# Mutations in an antibody Fv against a Pseudomonas DUF2845 protein

Target, a DUF2845 domain-containing protein from unclassified Pseudomonas: MSLIILMALTALSAQASMRCENGIASEGDSTEQVLRKCGAPASRKQTGMIEDRRVLDRRKFIGTEEWVYVPRGGMYQHLIFEGSKLVRILSHR

Starting Fv, numbered sequentially along each chain: VH: QVHLEESGGGLVKPGGSLRLSCVASGFTFSDYDMSWIRQAPGKGLEWLSYINKGGTDTSNADSMKGRFTISRDNARSSLYLQVHSLRVEDTAVYYCARDYFDSSLQDAWFDHWGQGTLVTVSS VL: QSALTQPPSASGTPGQRVTISCSGSSSNIESMYVHWYQQLPGTAPKLLIYSDDERPSGVPDRFSGSRSGTSASLAISGLRSEDEADYYCAAPELNSVATVFGTGTKVTVL

A model of the two together, with the target as the first chain:
Amino acid sequence: MSLIILMALTALSAQASMRCENGIASEGDSTEQVLRKCGAPASRKQTGMIEDRRVLDRRKFIGTEEWVYVPRGGMYQHLIFEGSKLVRILSHR
Amino acid sequence: QVHLEESGGGLVKPGGSLRLSCVASGFTFSDYDMSWIRQAPGKGLEWLSYINKGGTDTSNADSMKGRFTISRDNARSSLYLQVHSLRVEDTAVYYCARDYFDSSLQDAWFDHWGQGTLVTVSS
Amino acid sequence: QSALTQPPSASGTPGQRVTISCSGSSSNIESMYVHWYQQLPGTAPKLLIYSDDERPSGVPDRFSGSRSGTSASLAISGLRSEDEADYYCAAPELNSVATVFGTGTKVTVL
Repeated sequence: MSLIILMALTALSAQASMRCENGIASEGDSTEQVLRKCGAPASRKQTGMIEDRRVLDRRKFIGTEEWVYVPRGGMYQHLIFEGSKLVRILSHR
Repeated sequence: QVHLEESGGGLVKPGGSLRLSCVASGFTFSDYDMSWIRQAPGKGLEWLSYINKGGTDTSNADSMKGRFTISRDNARSSLYLQVHSLRVEDTAVYYCARDYFDSSLQDAWFDHWGQGTLVTVSS
Repeated sequence: QSALTQPPSASGTPGQRVTISCSGSSSNIESMYVHWYQQLPGTAPKLLIYSDDERPSGVPDRFSGSRSGTSASLAISGLRSEDEADYYCAAPELNSVATVFGTGTKVTVL
């Protein structure tokens, strides 16, 4: 009876986040929000372009960026932006 | 000397509500993130909730199911945990803790703890 | 939320070395720093070790920590009767602000 409800709850339960000096950087945050919370990254670079899915009948593209936060002695945090929106946080040594 | 003092615990029936408080002294409260941690009798430690120094960002453990709300009043050097829909399994000592963040390490730990306030949920 | 796994107890005689294991996963111990807390009987926890192997002021150097792979370890050398306590490891979860605690180890001094 509740399989659809259970699957919907599991789909909503996990967004990646990164704790910063002045808040939590979360998927969905803007570049301005991340800068305010976390300060400037150690590096930032444009990584490409993707199709803007909000425009169905036209080929529009938005830039992608990668920001790297480099804690000494810890995991490197890679923040992937599509346009001005944080969409993924990846961690590497 | 950093000091944290919890209050507001007590006996409450299932389905009830409590507001836990933690008063801080000996440091600039508004410079520090804070967390609540609990410990059921004879059991281990469980992190419950986090609030950043400015009070703008919070996070709760998934197990709280929206029943707990953390807040702070920096002018009063006070941290709060509003608990609703209490259950017998919520019986625990509730600790407030200073949640120290080192941005250069991207690392955090609970460097100071209060002595806790006991919440007993029983019919 | 899952707990990190610790042995429920450990024991030694005064002067001996006792070690406490803490087992986790790639989403916590393997990727993040591990911290240790000491809880003396009837008291609140206190920070014992942070960032794998760092001691806060006032913690004697007979306490040491290490981390390797998905496991961490606390060692108590020169065991003393005042070391009789519960010990908890803790680690953040990767890509989260949550902290996961270990199940706890009661150290008994014989």

All structures and binding outcomes here are computed predictions, untested by experiment.

## Round 1: light-chain E30Y + L94H + V97Y

Light-chain Glu30 makes a backbone hydrogen bond to target Arg93, while in CDR-L3 Leu94 rests on target Ser91 and Val97 on target Arg19 and Ile24. If these mutations are made, the Fv is predicted to bind far worse, so the starting design remains the current lead. The variant cannot be placed reliably on the target. The bulkier rings may crowd the interface, but no single mutation can be blamed.

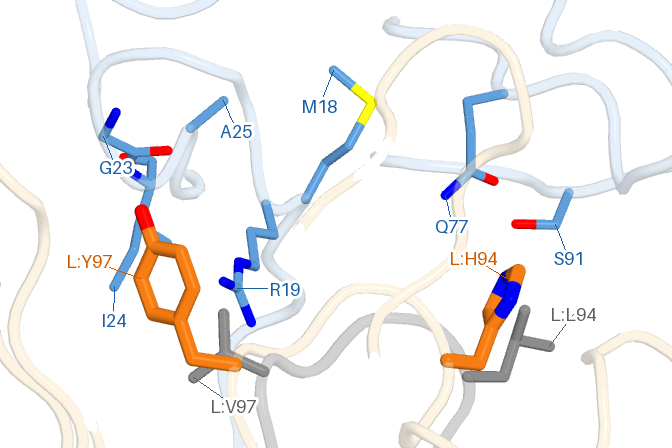
Light-chain V97Y + L94H laid onto the earlier pose near target Arg19, Ile24 and Ser91, with old side chains gray, new ones orange and target residues blue. Only one of the repeated predictions is pictured each time, with dashes for its possible hydrogen bonds; the text follows the consensus of the predictions, so the two can differ.

## Round 2: light-chain S31D

Light-chain Ser31, in CDR-L1, lies against target Met75. Predicted affinity with S31D improves over the current lead, and the mutation is kept. Asp31 forms a salt bridge with target Arg93 and a backbone hydrogen bond with target Gly74. Arg93 loses its bond to light-chain Glu30 but no longer sits near the like-charged light-chain Arg67. Better charge pairing probably explains the gain.

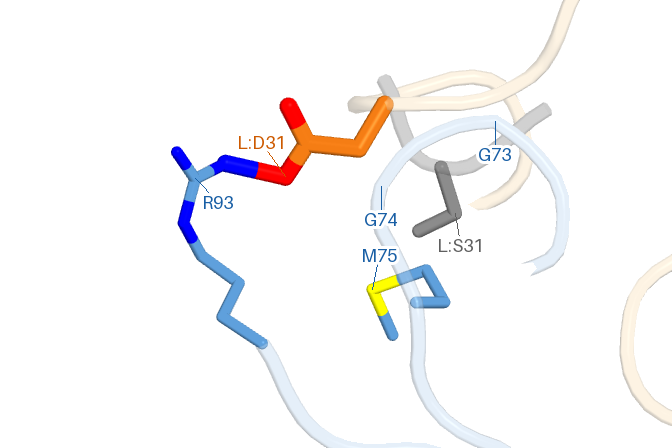
Light-chain S31D near target Gly74, Met75 and Arg93, with the old binder laid onto the new pose.

## Round 3: heavy-chain N52F

Heavy-chain Asn52, in CDR-H2, contacts target Gly23. According to the structural model, N52F leaves binding essentially unaffected, and the lead is unchanged. The ring also reaches target Asn22, but packing elsewhere against target Arg19, Glu21 and Gly23 is lost, so the changes may cancel.

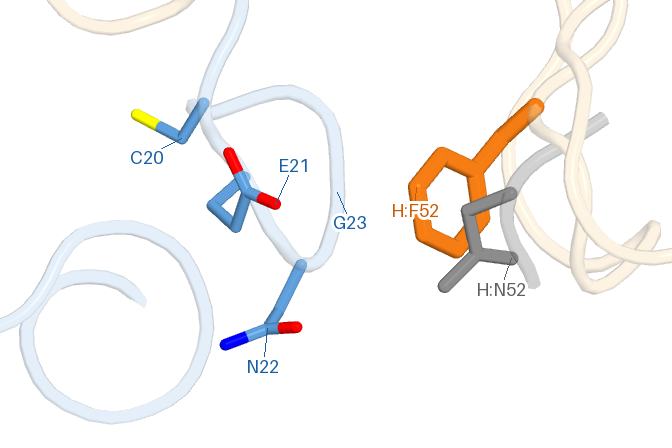
Heavy-chain N52F beside target Glu21, Asn22 and Gly23.

## Round 4: heavy-chain K53R + S104E

Heavy-chain Lys53 forms a salt bridge with target Glu21, and Ser104, in CDR-H3, grazes target Val70. The K53R + S104E variant is expected to be less able to bind and is dropped. Arg53 keeps the bridge and Glu104 adds one to target Arg72, while light-chain Asp31 loses its backbone bond to target Gly74. These contacts do not clearly explain the decline.

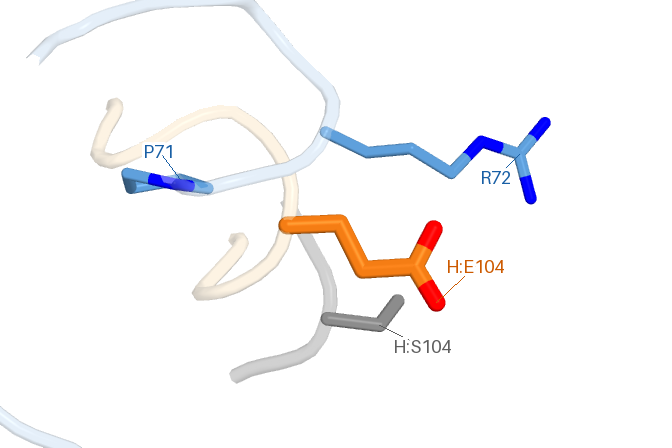
Heavy-chain S104E beside target Pro71 and Arg72.

## Round 5: heavy-chain S103L + Q106D

In CDR-H3, heavy-chain Ser103 just reaches target Glu21, and Gln106 lies against target Val70 and Arg72. Compared with the current lead, the pair is predicted to roughly preserve affinity, and it is not adopted. Both new side chains settle against target Arg72. Added backbone hydrogen bonds may be offset by lost packing on target Arg19 and Glu21.

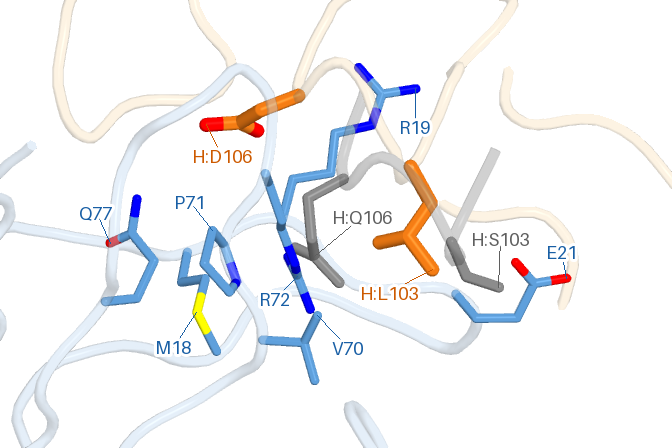
Heavy-chain S103L + Q106D with target Glu21, Val70 and Arg72.

## Round 6: heavy-chain D57V + light-chain S96R

Heavy-chain Asp57, in CDR-H2, touches target Gly23, hydrogen-bonds to the target Ile24 backbone and pairs with target Lys37. Light-chain Ser96 makes backbone bonds to target Ser17 and Arg72. With both mutations included, the Fv is expected to fall far short of the current lead, which stands. No reliable pose emerges. Valine cannot reproduce the polar bonds of aspartate, and an added arginine may be repelled by this arginine-rich surface.

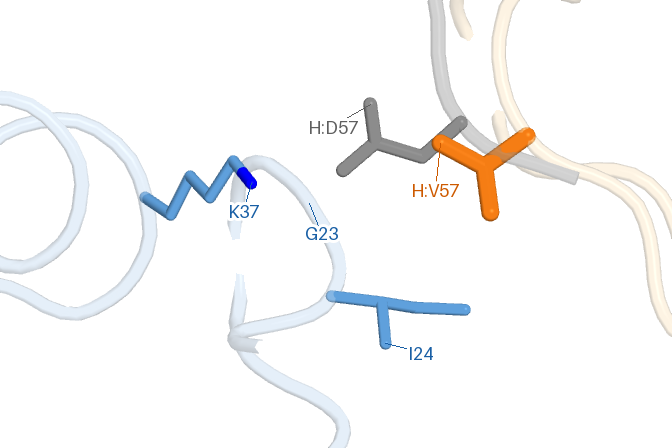
Heavy-chain D57V with target Gly23, Ile24 and Lys37.

## Round 7: heavy-chain N52F + S103L + S104E

Heavy-chain Asn52 contacts target Gly23, while Ser103 and Ser104 only brush target Glu21 and Val70, respectively. If these mutations are made together, the Fv is predicted to bind better, and this variant becomes the lead.

The pose shifts, with Phe52 covering target Glu21 to Gly23, Leu103 meeting target Cys20 and Glu104 lying against target Arg72. Broader packing may outweigh the lost salt bridge between heavy-chain Lys53 and target Glu21. Each mutation has already appeared without a gain, which suggests that the benefit depends on the combination.

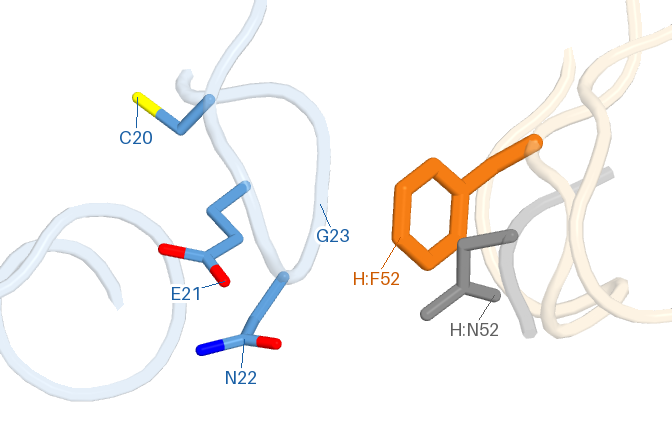
Heavy-chain N52F with target Cys20 through Gly23.

## Round 8: heavy-chain L103M

Heavy-chain Leu103 rests on target Cys20. Predicted affinity with L103M stays near that of the current lead, and leucine is retained. Methionine also reaches target Glu21, while heavy-chain Gln106 loses its bond to the target Arg19 backbone. The two similarly sized hydrophobic residues appear interchangeable here.

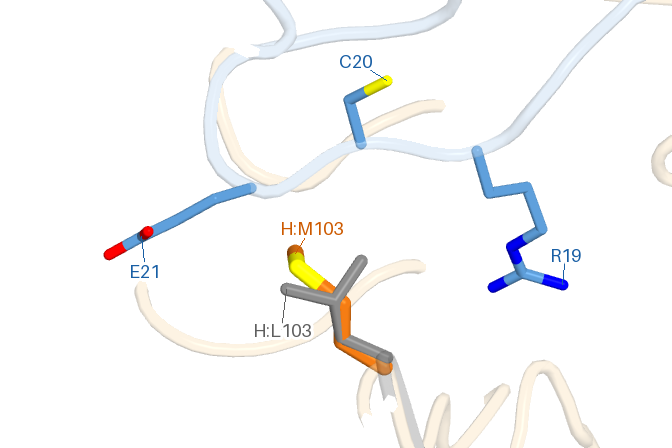
Heavy-chain L103M beside target Arg19, Cys20 and Glu21.

## Round 9: heavy-chain F101I + Q106D

Heavy-chain Phe101 lies against target Arg19. Heavy-chain Gln106 touches target Pro71 and Met75 and hydrogen-bonds to target Gln77 and the Arg19 backbone. According to the structural model, the pair increases binding, and both mutations are carried forward.

Ile101 stays on target Arg19, and Asp106 lies against target Arg72 without forming a salt bridge. The pose shifts, bringing heavy-chain framework residues Trp47 and Asp62 onto target Ala14 and Ser13. This added surface may more than repay the lost bridge between heavy-chain Asp99 and target Arg19, though neither mutation can be credited alone.

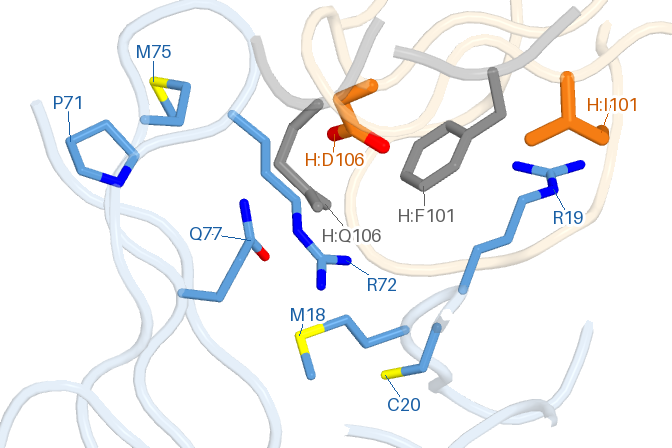
Heavy-chain F101I + Q106D with target Arg19, Pro71, Arg72, Met75 and Gln77.

## Round 10: heavy-chain S59L + L103W + E104Y

Heavy-chain Ser59 skims target Ala14 and Gln15, Leu103 spans target Arg19 to Glu21, and Glu104 shares a backbone bond with target Gly73. The variant is predicted to be less able to bind and is set aside. Leu59 contacts target Gln15, Tyr104 keeps the backbone bond, and Trp103 trades target Glu21 for Arg72. Light-chain Val97 loses its backbone bond to target Arg19, perhaps because the added bulk disturbs the fit.

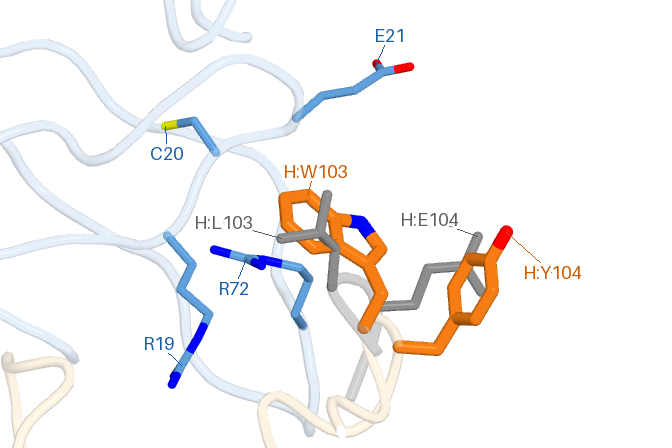
Heavy-chain L103W + E104Y with target Arg19, Cys20, Glu21 and Arg72.

## Round 11: heavy-chain L103M + light-chain V97Y

Heavy-chain Leu103 covers target Arg19 to Glu21. Light-chain Val97 contacts target Arg19 and Ile24 and makes backbone bonds to target Ser17 and Arg19. Compared with the current lead, the pair is predicted to reduce affinity sharply and is rejected.

Met103 keeps target Arg19 and Cys20, and Tyr97 spreads onto target Met18, but the bond to Ser17 and framework contacts with target Ser13 and Ala14 are lost. Since L103M alone is neutral in an earlier lead, the oversized tyrosine is the likelier cause.

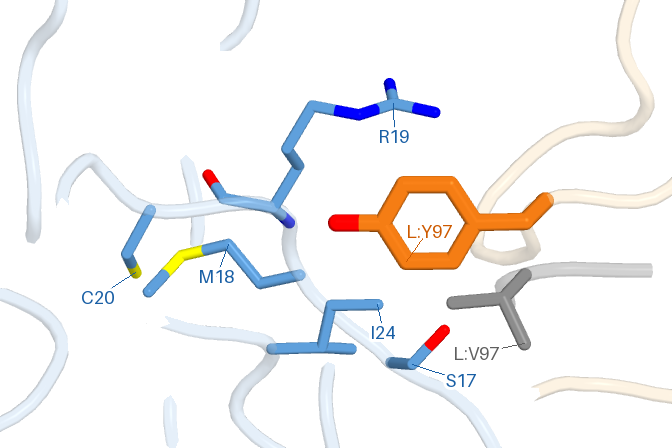
Light-chain V97Y with target Ser17, Met18, Arg19 and Ile24.

## Round 12: heavy-chain D57I + light-chain N95W

Heavy-chain Asp57 bonds to target Ile24 and Lys37. Light-chain Asn95 touches target Ile89 and hydrogen-bonds to target Ser91 and the Ser17 backbone. As long as both mutations are included, the Fv is expected to greatly underperform the current lead, so neither is kept. The pose is different, with Ile57 at target His92 and Trp95 at target Pro71 and Arg72. Replacing polar anchors with hydrophobic bulk probably undoes the earlier arrangement.

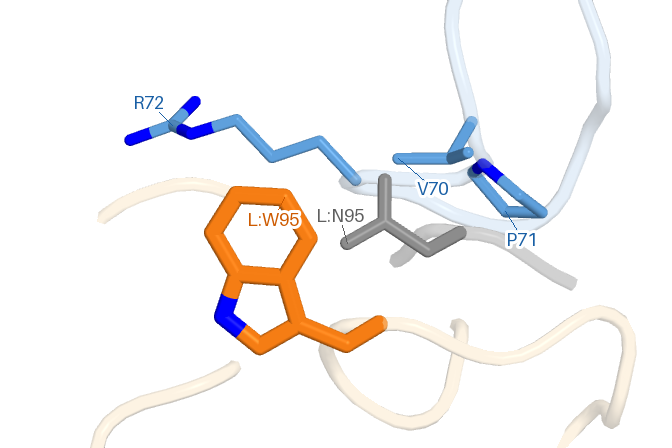
Light-chain N95W near target Val70, Pro71 and Arg72, with the old binder laid onto the new pose.

## Round 13: light-chain S96D

Light-chain Ser96 pairs backbone to backbone with target Ser17. If S96D is made, the Fv is predicted to bind worse, so serine stays. Asp96 preserves that bond, but heavy-chain Trp47 and Asp62 lose contacts with target Ala14 and Ser13. The larger, charged side chain may displace this segment of the target.

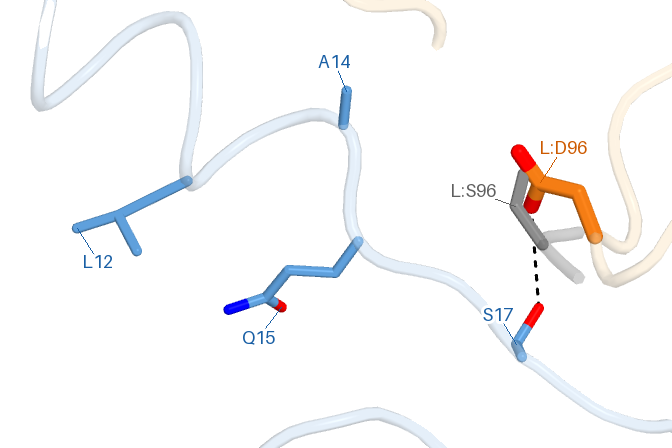
Light-chain S96D with target Leu12, Ala14, Gln15 and Ser17.

## Round 14: light-chain N95T

Light-chain Asn95 engages target Ser17, Ile89 and Ser91. Predicted affinity with N95T is about level with the current lead, which is retained. Threonine keeps the backbone bond to target Ser17 and exchanges the Ser91 hydrogen bond for contact with target Leu90. The asparagine amide therefore seems dispensable.

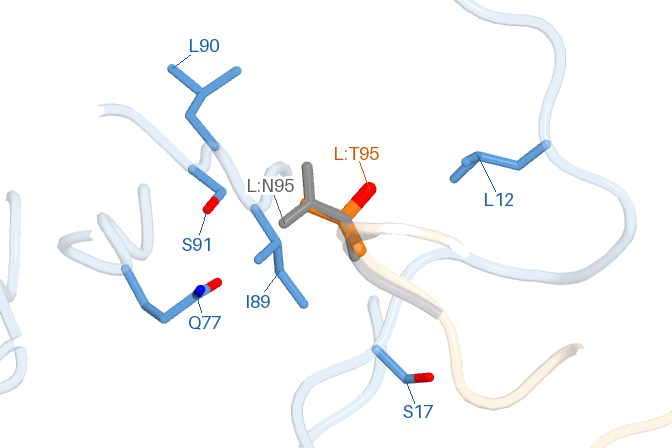
Light-chain N95T with target Ser17, Ile89, Leu90 and Ser91.

## Round 15: heavy-chain L103S + D106G + light-chain D31S

Heavy-chain Leu103 lies along target Arg19 to Glu21, heavy-chain Asp106 meets target Arg72, and light-chain Asp31 pairs with target Arg93. According to the structural model, these mutations greatly decrease binding, and the lead is unchanged. In a shifted pose, Ser103 hydrogen-bonds to target Glu21 and Arg72, but Gly106 and Ser31 hardly reach the target. Lost packing, including framework contacts, and the missing Arg93 bridge probably all contribute.

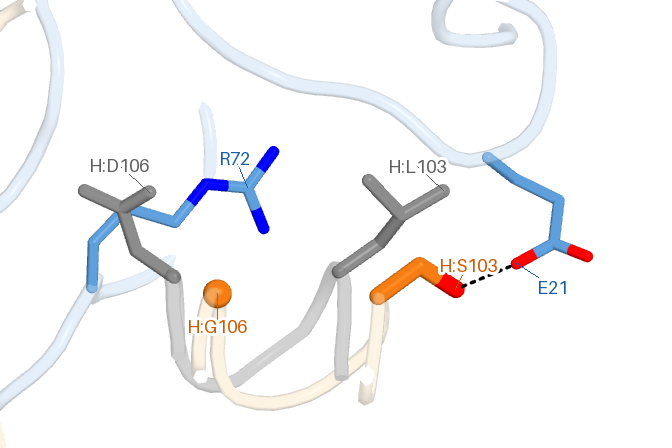
Heavy-chain L103S + D106G near target Glu21 and Arg72, with the old binder laid onto the new pose.

## Round 16: heavy-chain F52N + E104G

Heavy-chain Phe52 covers target Asn22 and Gly23, and Glu104 bonds through its backbone to target Gly73. The variant is expected to be far less able to bind and is discarded. Gly104 keeps the bond, but Asn52 only grazes target Gly23. The pose shifts, restoring the bridge from heavy-chain Lys53 to target Glu21 while shedding framework contacts. Loss of the ring, a more flexible CDR-H3, or both may be responsible.

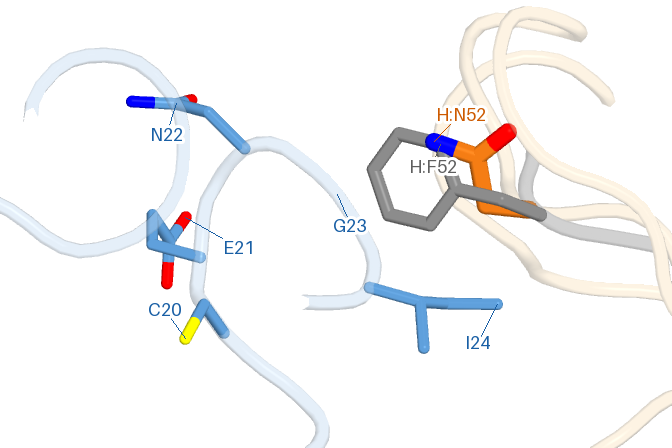
Heavy-chain F52N with target Cys20 through Ile24.

## Round 17: heavy-chain D57G + A108P

Heavy-chain Asp57 holds target Ile24 and Lys37, while Ala108, in CDR-H3, scarcely meets target Arg19. Compared with the current lead, the pair is predicted to reduce affinity and is not kept. Pro108 now contacts target Arg19, but Gly57 gives up the polar bonds of aspartate, and light-chain Asp31 loses its bridge to target Arg93. These losses plausibly outweigh the contacts regained around Arg19.

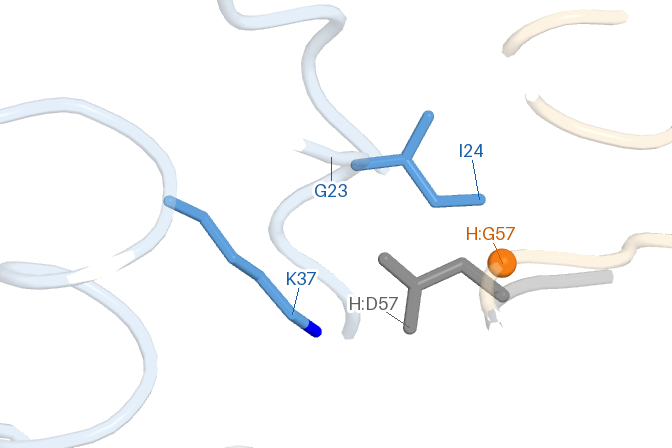
Heavy-chain D57G with target Gly23, Ile24 and Lys37.

## Heavy-chain N52F + F101I + S103L + S104E + Q106D with light-chain S31D

The best design overall is the lead from round 9. Its interface is modelled with confidence, and it is predicted to bind far better than the starting Fv.

Final sequence: VH: QVHLEESGGGLVKPGGSLRLSCVASGFTFSDYDMSWIRQAPGKGLEWLSYIFKGGTDTSNADSMKGRFTISRDNARSSLYLQVHSLRVEDTAVYYCARDYIDLELDDAWFDHWGQGTLVTVSS VL: QSALTQPPSASGTPGQRVTISCSGSSSNIEDMYVHWYQQLPGTAPKLLIYSDDERPSGVPDRFSGSRSGTSASLAISGLRSEDEADYYCAAPELNSVATVFGTGTKVTVL

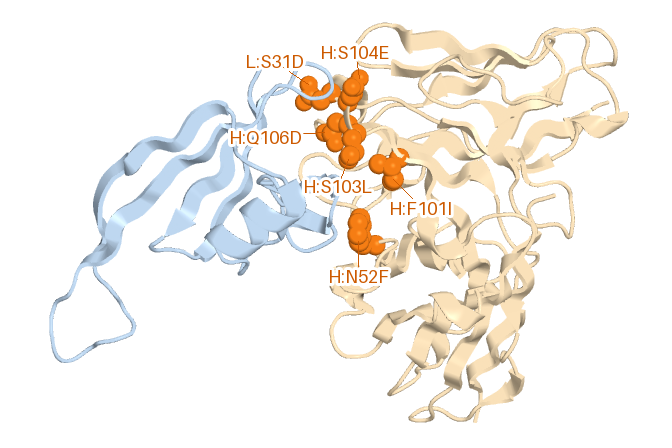
The final complex, with the target pale blue, the binder pale orange and side chains that differ from the start as orange spheres.

## What the predictions favor

The predictions favor acidic side chains facing target Arg93 and Lys37, supplied by light-chain Asp31 and heavy-chain Asp57. The benefit of Asp31 appears in isolation. Every variant lacking Asp57 fares worse, although each carries another mutation. Salt bridges alone are a poor guide, since those to target Glu21 and Arg19 are lost as predicted binding improves.

Along target Arg19 to Gly23, the predictions favor hydrophobic packing, with an aromatic ring at heavy-chain position 52 and medium-sized side chains at 101 and 103. These succeed in combinations that include heavy-chain Glu104 and Asp106, next to target Gly73 and Arg72.

In CDR-L3, compact, uncharged residues at light-chain positions 95 to 97 support backbone bonds to target Ser17 and Arg19, with asparagine or threonine acceptable at 95. The predictions argue against large aromatics at 95 or 97, charge at 96, and changes that pull heavy-chain Trp47 and Asp62 away from target Ser13 and Ala14.